The target is a DUF6824 domain-containing protein from Skeletonema marinoi.

Target sequence: MPPPTPIHPPFDNTVDVILRGESGYNVQRSAGNVTFRDVCITLRTSVKAKRLNEDKKKKMCREVMKAITCEGGRFVEYNGTNYVELLDDVALPIIFNQED

Starting antibody Fv, with heavy (HC) and light (LC) chains each numbered sequentially: VH: EVQLQESGPSLVKPSQTLSLTCSVTGDSETIGYHSWIRKFPGNKLEYMGYITYGGRTNYHPSLKSRISITRDTSKNQHYLQLSSVTTEDTATYYCANRSLDYWGEGTLVTVSA VL: DIVLTQSPATLSVTPGDSVSLSCRASQSVDFMLHWYQQKSHESPRLLIKYSSRLYSGIPSRFSGSGSGTDFTLSINSVETEDFGMYFCQQSYSYPKTFGGGTKLEIK

Structure prediction before any mutation:
Amino acid sequence: MPPPTPIHPPFDNTVDVILRGESGYNVQRSAGNVTFRDVCITLRTSVKAKRLNEDKKKKMCREVMKAITCEGGRFVEYNGTNYVELLDDVALPIIFNQED
Amino acid sequence: EVQLQESGPSLVKPSQTLSLTCSVTGDSETIGYHSWIRKFPGNKLEYMGYITYGGRTNYHPSLKSRISITRDTSKNQHYLQLSSVTTEDTATYYCANRSLDYWGEGTLVTVSA
Amino acid sequence: DIVLTQSPATLSVTPGDSVSLSCRASQSVDFMLHWYQQKSHESPRLLIKYSSRLYSGIPSRFSGSGSGTDFTLSINSVETEDFGMYFCQQSYSYPKTFGGGTKLEIK
């Protein structure tokens, strides 16, 4: 099977959010991931409850995704050869598990 | 310290193309995403569009037919071109980073016959 | 486009007064509302990110609150350097938009 085509426009670690990175890559230093964490922290600290029910957590995750994509960011993963963009229904579960 | 500076002509005739350059100094890796904003007479601000470090652009819908944002990463510069200008395009033009926390000084561009 | 309506258009105060500036969005922008100050002949200065997060280096007399459609910027004990224009800006939906501004001026 040929490898998936790289995303277009090309991967840009200053705006794209790496959900699954290349082994050994420190995703926490990329500007895209710094912005992602900042948005997540801001949204989570605006909520008084220590725990969220599943529906509220999913809503929060969609709001985070919208905040990133509104500014031109994409949610991506490394597939062993290239970074590829994740569809919303693939990215949301990954973000959902990270919010815990 | 990151600094942004706009440059270009201050006077442009109607129907011409307005061309501006934004030069970035300091840590340019943190502001690889570049925005253009303009402030009209009367203090109205309009977000014009952006370009990412990878070259992806997005433009305000009202400007999409006339605007082009490009960049040269080797010079740490990005460029605004706005074609077919009218007097309604008279404004102070700013460049800024993604978060809009670093802005250039702004440059007034007057469109007049 | 999401329209941000700021009120009042002009607010005249004496230094030492505490004030509140309003920004109302035409539809929900959740927490994605930011506040800027712009003095004459200067570039906008970011004050508040994400409705309520004070930007680094901004005096603690500035604070923000609200979510959804109604947002407030508060200045506790206005100082002479605080006079100028204040803008809200949303980054929830394309295209990003700014409010029309509130002028804070000396009484």
């Amino acid at each position: 099977m040929p490898p998936p085509t790289p995303i277009h426009p090309p991967f840009d670690n200053t705006v794209d959010v790496i959900l699954r990175g290349e082994s050994g890559y420190n995703v926490q230093r990329s500007a895209g991931n710094v912005t992602f964490r900042d948005v997540c922290i801001t949204l989570r600290t605006s909520v008084k409850a220590k725990r969220l029910n599943e529906d509220k957590k999913k809503k929060m995750c969609r709001e985070v995704m919208k905040a990133i994509t509104c500014e031109g960011g994409r949610f991506v993963e490394y597939n062993g050869t290239n970074y590829v963009e994740l569809l919303d229904d693939v990215a949301l579960p990954i973000i959902f598990n990270q919010e815990d | 310290e990151v600094q942004l500076q706009e440059s270009g002509p201050s006077l442009v005739k109607p129907s011409q193309t307005l061309s501006l350059t934004c030069s970035v100094t300091g840590d340019s890796e943190t502001i690889g995403y570049h925005s253009w904003i303009r402030k009209f007479p009367g203090n109205k601000l309009e977000y014009m569009g952006y370009i990412t470090y990878g070259g992806r652009t997005n433009y305000h819908p009202s400007l999409k037919s006339r605007i082009s944002i490009t960049r040269d990463t080797s010079k740490n510069q990005h460029y605004l071109q706005l074609s077919s200008v009218t007097t309604e395009d008279t404004a102070t033009y700013y460049c800024a980073n993604r978060s809009l926390d670093y802005w250039g000084e702004g440059t007034l561009v007057t469109v007049s016959a | 486009d999401i329209v941000l309506t700021q009120s009042p258009a002009t607010l005249s105060v004496t230094p030492g007064d505490s004030v509140s500036l309003s920004c109302r969005a035409s539809q929900s922008v959740d927490f994605m509302l930011h506040w800027y100050q712009q003095k004459s002949h200067e570039s906008p200065r970011l004050l508040i990110k994400y409705s309520s997060r004070l930007y680094s280096g901004i005096p603690s007399r500035f604070s923000g609150s609200g979510s959804g459609t109604d947002f407030t910027l508060s200045i506790n004990s206005v100082e002479t350097e605080d006079f100028g224009m204040y803008f809200c800006q949303q980054s929830y939906s394309y295209p990003k938009t700014f409010g029309g501004g509130t002028k804070l001026e000396i009484k």

All structures here are computed, and the effect of each swap is inferred from those predictions rather than measured.

## Candidate 1

The swaps are HC Arg56 to Leu and LC Tyr50 to Leu. The CDR-H2 arginine salt-bridges target Asp16, hydrogen-bonds to the Gly72 backbone and rests against Pro9; the CDR-L2 tyrosine covers target Val39 and Thr42.

Predicted binding suffers. The model cannot place the complex reliably, perhaps because leucine replaces neither the charge nor the broad ring.

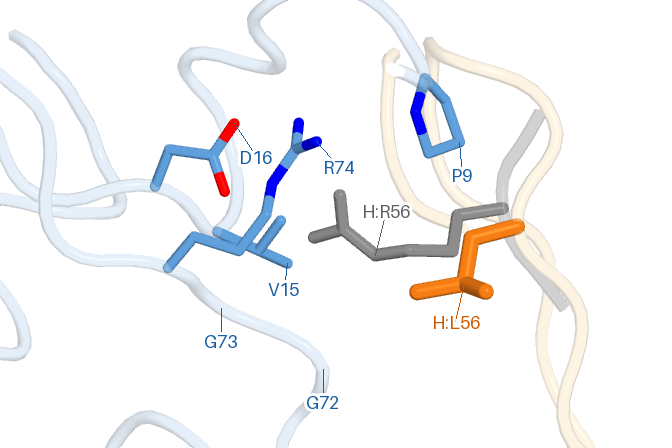
HC Arg56 to Leu near target Pro9, Asp16 and Gly72, with the old side chain gray, the new one orange and target residues blue. Throughout, dashed lines are the polar contacts of just the one model drawn; a bond that most other predictions lack is treated as absent in the text.

## Candidate 2

This combines HC Thr52 to Asp, HC Arg56 to Tyr and LC Lys96 to Arg. The threonine hydrogen-bonds to target Asp12 and touches Val15, the arginine pairs with Asp16, and the lysine with Glu71.

With these applied, binding is expected to go down. No dependable pose emerges. Adding a carboxylate and removing a cation beside the target's aspartates is plausibly repulsive.

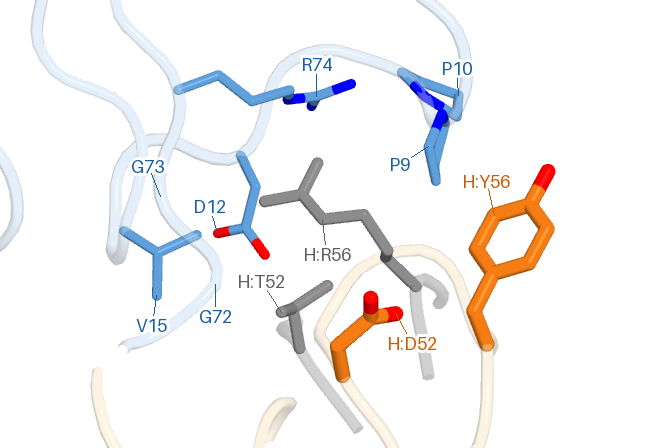
HC Thr52 to Asp and Arg56 to Tyr near target Pro9, Asp12 and Val15.

## Candidate 3

Here we have HC Tyr50 to Val, HC Arg98 to Thr and LC Arg53 to Ile. The tyrosine grazes target Glu71 and Gly72. The CDR-H3 arginine bridges to Glu71 and contacts Thr14, Val15 and Thr35, while LC Arg53 pairs with Asp38.

After these swaps, the binder is predicted to hold more loosely. Its placement becomes uncertain, possibly because acidic target residues lose their partners.

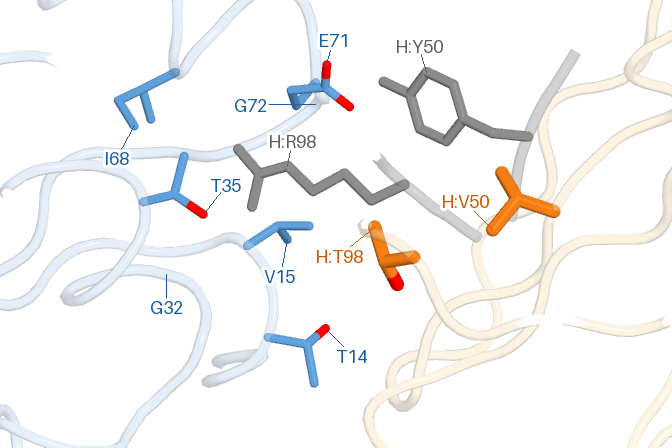
HC Arg98 to Thr and Tyr50 to Val near target Thr14, Thr35 and Glu71.

## Candidate 4

HC Tyr53 to Leu changes a CDR-H2 residue lying against target Thr14.

For this variant, predicted affinity stays about level with the parent, still the starting design, which we keep. Leucine retains the contact and hydrogen-bonds to target Asp12 through its backbone, while HC Tyr33 loses its bond to the Glu71 backbone. The ring at HC 53 seems dispensable.

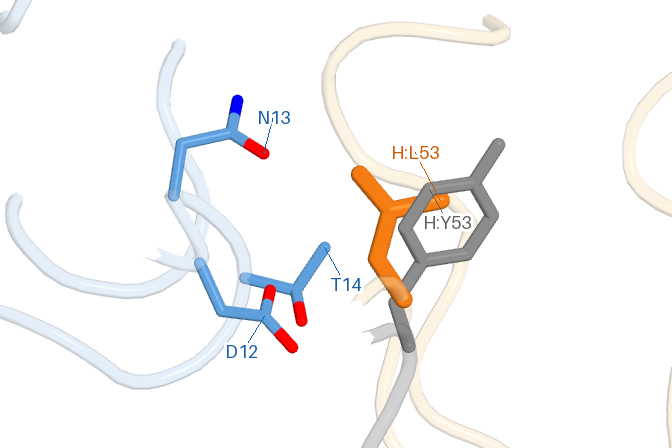
HC Tyr53 to Leu beside target Asp12, Asn13 and Thr14.

## Candidate 5

The swaps are HC Tyr33 to Asn, HC Gly54 to Arg and LC Tyr50 to Asp. In CDR-H1, Tyr33 lies against target Val15 and Glu71. The glycine's backbone bonds to Asp12, and LC Tyr50 covers Val39 and Thr42.

Modelled binding suffers, and the docking is unresolved. Lost aromatic surface or crowding at the glycine could each be responsible.

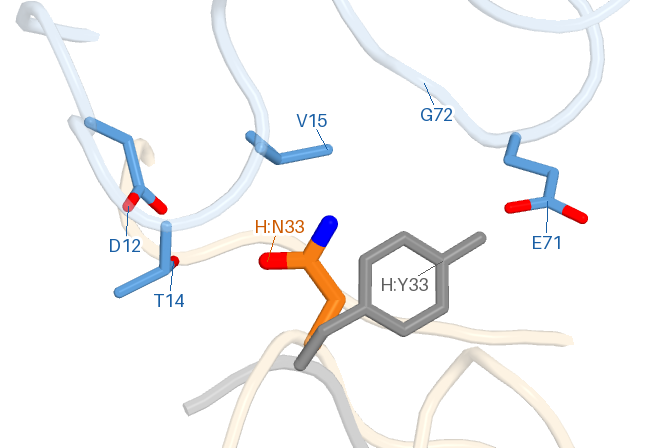
HC Tyr33 to Asn, laid onto the parent's pose, near target Val15 and Glu71.

## Candidate 6

HC Tyr33 to Phe removes just the hydroxyl from a residue that touches target Val15 and hydrogen-bonds to the Glu71 backbone.

With this swap, predicted binding goes down, leaving no trustworthy pose. The hydroxyl appears to matter, though that bond cannot be the whole explanation, since candidate 4 loses it without penalty.

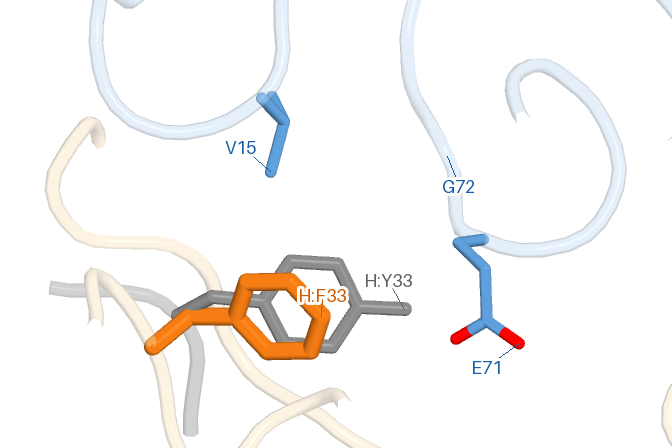
HC Tyr33 to Phe beside target Val15, Glu71 and Gly72.

## Candidate 7

This pairs HC Tyr53 to Gly with LC Ser93 to Asp. The tyrosine leans on target Thr14; the CDR-L3 serine only brushes Cys70.

After both swaps, the binder is predicted to hold tighter, and this becomes the parent. The glycine's backbone bonds to target Thr14, the aspartate salt-bridges Lys66, and HC Arg56 now also pairs with Asp12. A closer-fitting CDR-H2 and the added charge pair may both contribute.

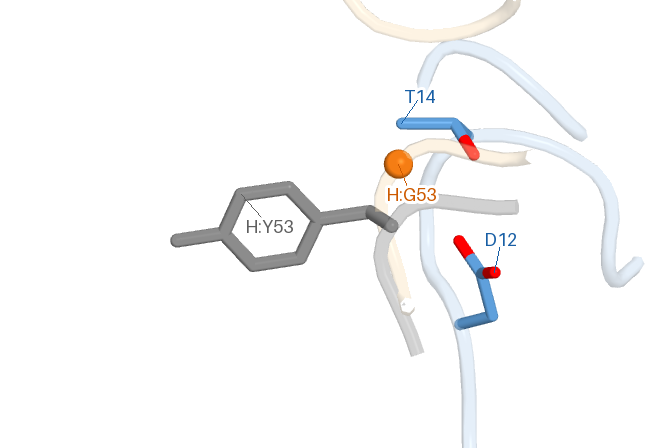
HC Tyr53 to Gly beside target Asp12 and Thr14.

## Candidate 8

HC Tyr50 to Val comes alone this time, at a ring now resting on target Glu71.

Predicted affinity stays roughly level, and the parent stands. Valine makes no consistent contact, and HC Tyr33 slips off target Glu71, while LC Arg53 gains a bond to the Asp38 backbone. This tolerance points toward the arginine swaps as the trouble in candidate 3.

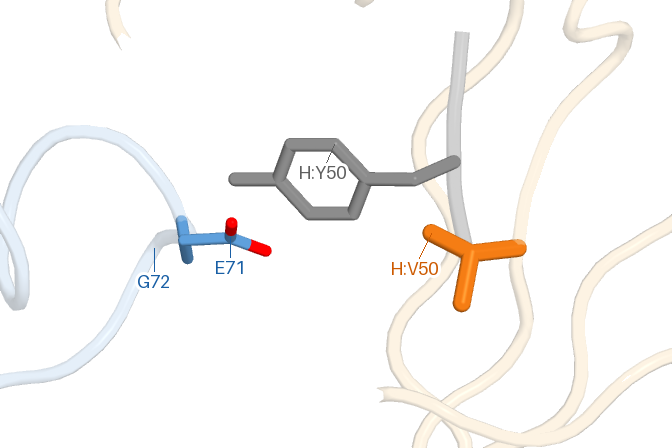
HC Tyr50 to Val beside target Glu71 and Gly72.

## Candidate 9

The swaps are HC Gly32 to Leu, HC Gly53 to Arg and HC Gly54 to Thr. The first glycine skims target Thr14; the others make backbone hydrogen bonds to Thr14 and Asp12, respectively.

Predicted binding suffers badly, with no settled arrangement of the complex. Side chains here probably obstruct the close approach or distort the loops.

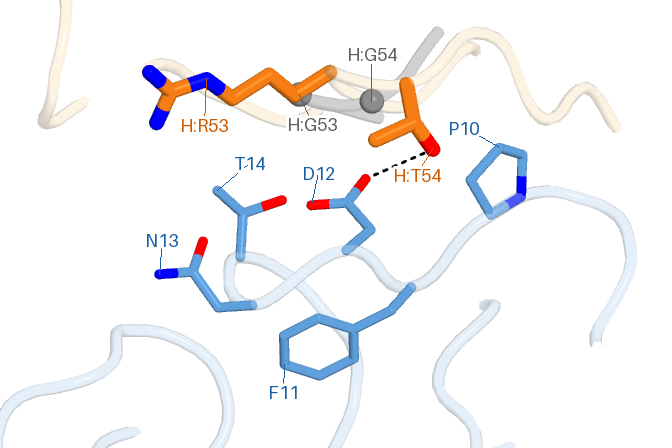
HC Gly53 to Arg and Gly54 to Thr along target Pro10 to Thr14.

## Candidate 10

This combines LC Met32 to Leu, LC Arg53 to Gln and LC Ser91 to Met. In the parent, the methionine touches target Glu63 and Ala67, the arginine hydrogen-bonds to Thr42, and the serine just reaches Cys70.

With these applied, computed binding goes up, and all three are carried forward. Leucine meets target Leu43, Lys66 and Ala67, glutamine stays against Thr42, and the new methionine contacts Ala67 and Glu71. Fuller hydrophobic packing around Ala67 is a likely reason, though no swap is isolated.

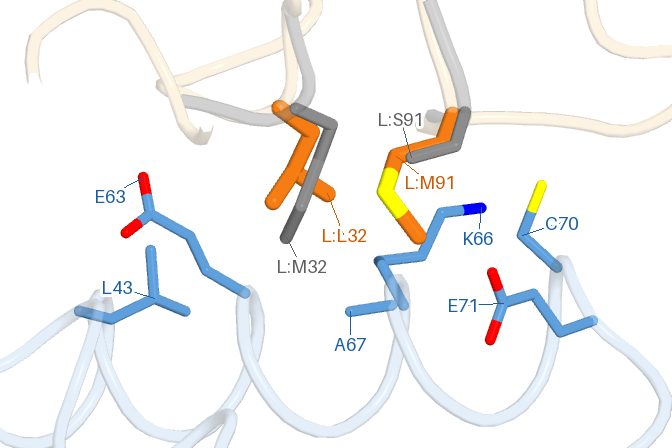
LC Met32 to Leu and Ser91 to Met near target Leu43, Lys66, Ala67 and Glu71.

## Candidate 11

Next come HC Arg98 to Tyr, LC Tyr92 to Phe and LC Asp93 to Glu. The arginine touches target Thr35 and bridges to Glu71, the tyrosine lies along Lys66, and the aspartate now only grazes Lys66 and Cys70.

After these swaps, the binder is expected to hold more loosely, and we keep the parent. The new tyrosine preserves the packing but loses the salt bridge, my main suspect. Phenylalanine adds a backbone bond to target Lys66, and glutamate merely brushes Cys70.

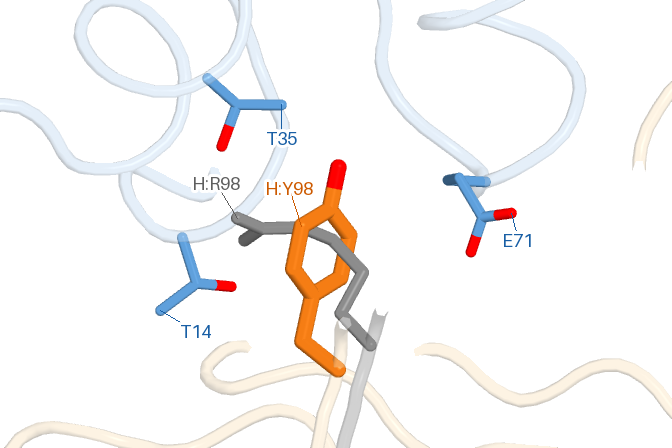
HC Arg98 to Tyr near target Thr14, Thr35 and Glu71.

## Candidate 12

The swaps are HC Arg56 to Ser and LC Leu32 to Lys. The arginine bridges target Asp12 and Asp16; the CDR-L1 leucine sits among Leu43, Lys66 and Ala67.

Predicted affinity falls sharply, and the model finds no convincing pose. Serine cannot maintain the bridges, and lysine would bring positive charge into a largely nonpolar spot beside target Lys66.

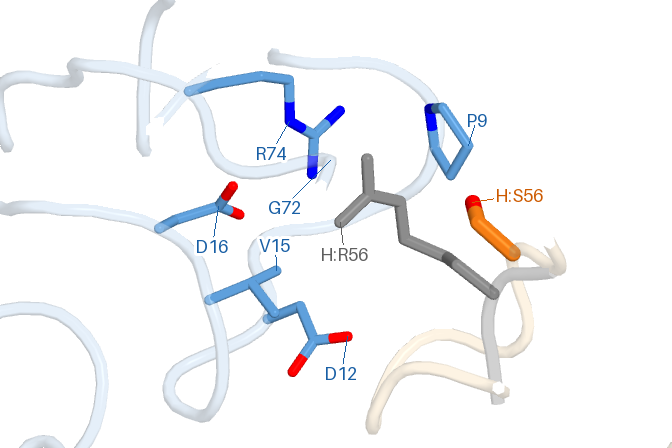
HC Arg56 to Ser near target Asp12, Asp16 and Gly72.

## Candidate 13

HC Arg56 to Ser, at the partner of target Asp12 and Asp16, now accompanies LC Tyr92 to Phe, alongside Lys66.

Modelled binding suffers, so the parent stays. Serine only skims target Pro9, phenylalanine again bonds to Lys66 through its backbone, and a new salt bridge from HC Glu29 to target Arg29 apparently fails to compensate. The milder loss suggests that LC Lys32 adds its own cost in candidate 12.

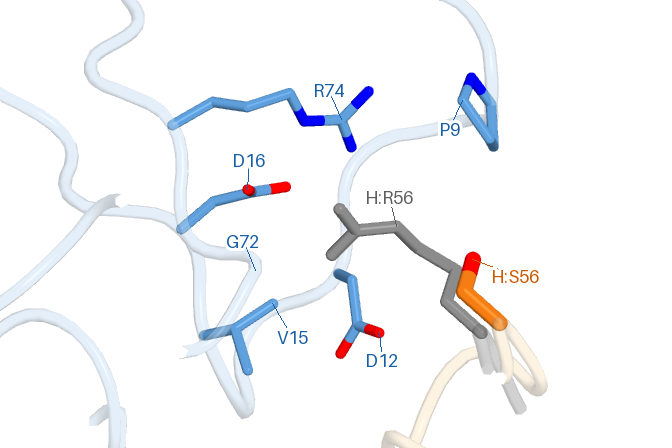
HC Arg56 to Ser near target Pro9, Asp12 and Asp16.

## Candidate 14

HC Gly53 to Leu puts a side chain where the backbone hydrogen-bonds to target Thr14.

With this swap, predicted binding drops steeply. That bond disappears, leucine hardly reaches target Asp12 and Asn13, and contacts with Glu71, Thr42 and Ala67 are lost elsewhere. Leucine matches tyrosine in candidate 4, so the advantage probably lies in having no side chain, which supports a role for glycine in candidate 7.

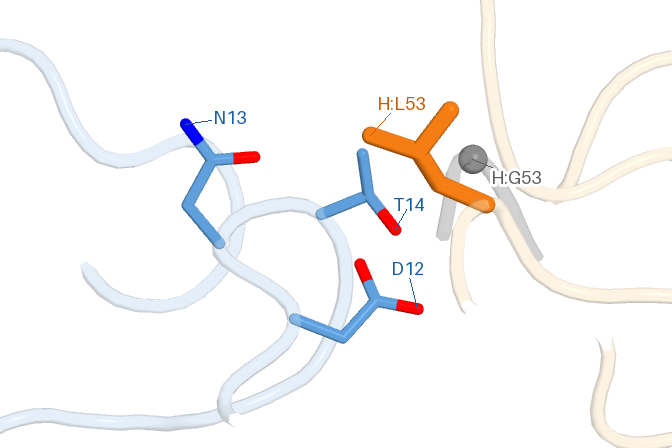
HC Gly53 to Leu beside target Asp12, Asn13 and Thr14.

## Candidate 15

LC Tyr94 to Phe removes the hydroxyl from a CDR-L3 ring in slight contact with target Cys70.

After this swap, the binder is predicted to hold tighter, giving a new parent. The ring's contact remains marginal, while HC Gly54 gains a backbone bond to target Thr14. The local contacts do not explain the gain.

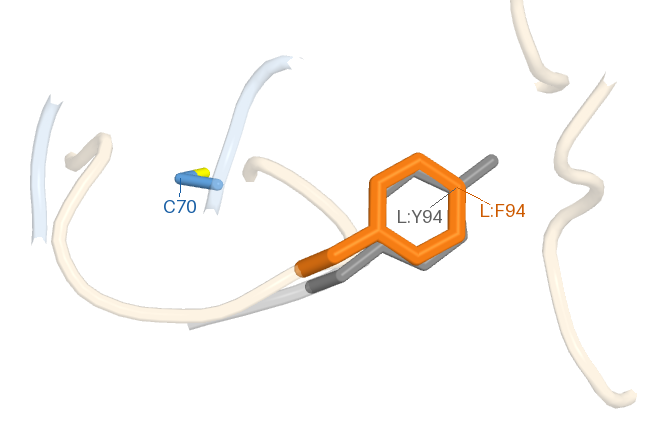
LC Tyr94 to Phe beside target Cys70.

## Candidate 16

This pairs HC Arg56 to Trp with LC Phe94 to Trp. The arginine engages target Pro9, Asp12, Asp16 and Gly72; the phenylalanine brushes Cys70.

Predicted affinity falls far below the parent's. HC Trp56 keeps only the Pro9 contact, and LC Trp94 finds no steady partner. Bulk seems a poor substitute for the arginine's charge and hydrogen bonding.

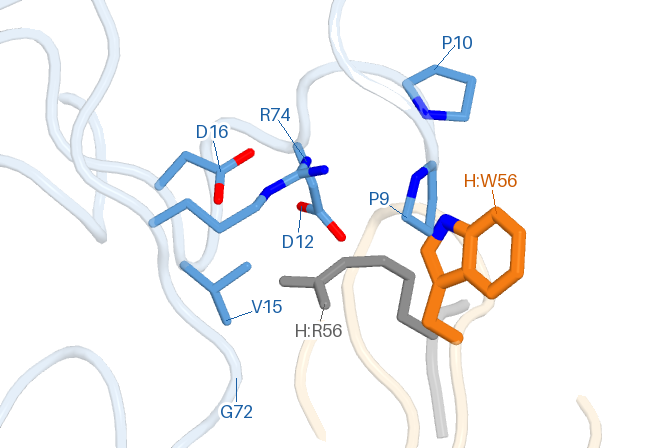
HC Arg56 to Trp near target Pro9, Asp12 and Asp16.

## Candidate 17

The swaps are LC Asp30 to Gly and LC Phe94 to Arg. The CDR-L1 aspartate bridges to target Lys59 but presses against the like-charged Glu63; the phenylalanine grazes Cys70.

Predicted binding improves, and both are kept. Arginine lies against target Cys70 and hydrogen-bonds to the Thr69 and Cys70 backbone, near a helix end where exposed carbonyls suit a cation. Glycine gives up the bridge but presumably relieves the repulsion. Either swap could drive the gain.

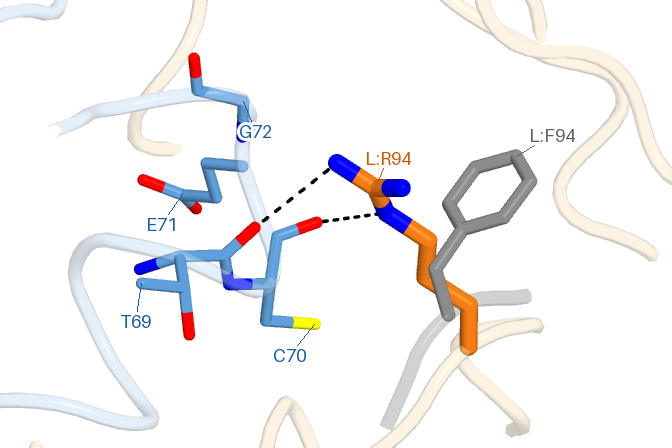
LC Phe94 to Arg beside target Thr69, Cys70 and Glu71.

## What this target wants

Candidate 17 is the best overall, with a confidently modelled interface and predicted binding far better than at the start. It carries HC Gly53 and LC Gly30, Leu32, Gln53, Met91, Asp93 and Arg94.

Final sequence: VH: EVQLQESGPSLVKPSQTLSLTCSVTGDSETIGYHSWIRKFPGNKLEYMGYITGGGRTNYHPSLKSRISITRDTSKNQHYLQLSSVTTEDTATYYCANRSLDYWGEGTLVTVSA VL: DIVLTQSPATLSVTPGDSVSLSCRASQSVGFLLHWYQQKSHESPRLLIKYSSQLYSGIPSRFSGSGSGTDFTLSINSVETEDFGMYFCQQMYDRPKTFGGGTKLEIK

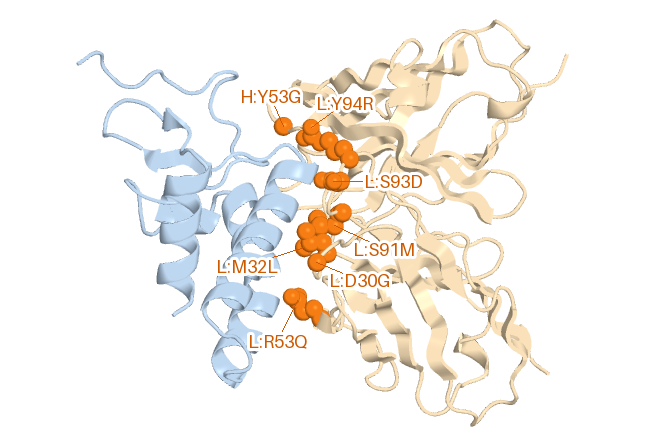
The final complex, with the target pale blue, the binder pale orange and side chains that differ from the start as orange spheres.

The predictions favor cations facing the target's acids: HC Arg56 at Asp12 and Asp16, and HC Arg98 and LC Lys96 at Glu71. Every candidate replacing one fares worse, although always with other swaps present. They also favor tyrosine at HC 33, and glycine at HC 53 and probably 54, where backbone meets the target's Asp12 to Thr14 loop.

Along the target's helices, the favored set has hydrophobic LC Leu32 and Met91 around Ala67, aromatic LC Phe31 and Tyr50 over Val39, LC Asp93 opposite Lys66, and LC Arg94 reaching the backbone at Thr69 and Cys70. HC 50 tolerates valine.

The models argue against bulk at HC 53 and losing the HC Tyr33 hydroxyl and, more tentatively, against lysine at LC 32 or acids beside target Asp12 and Glu63.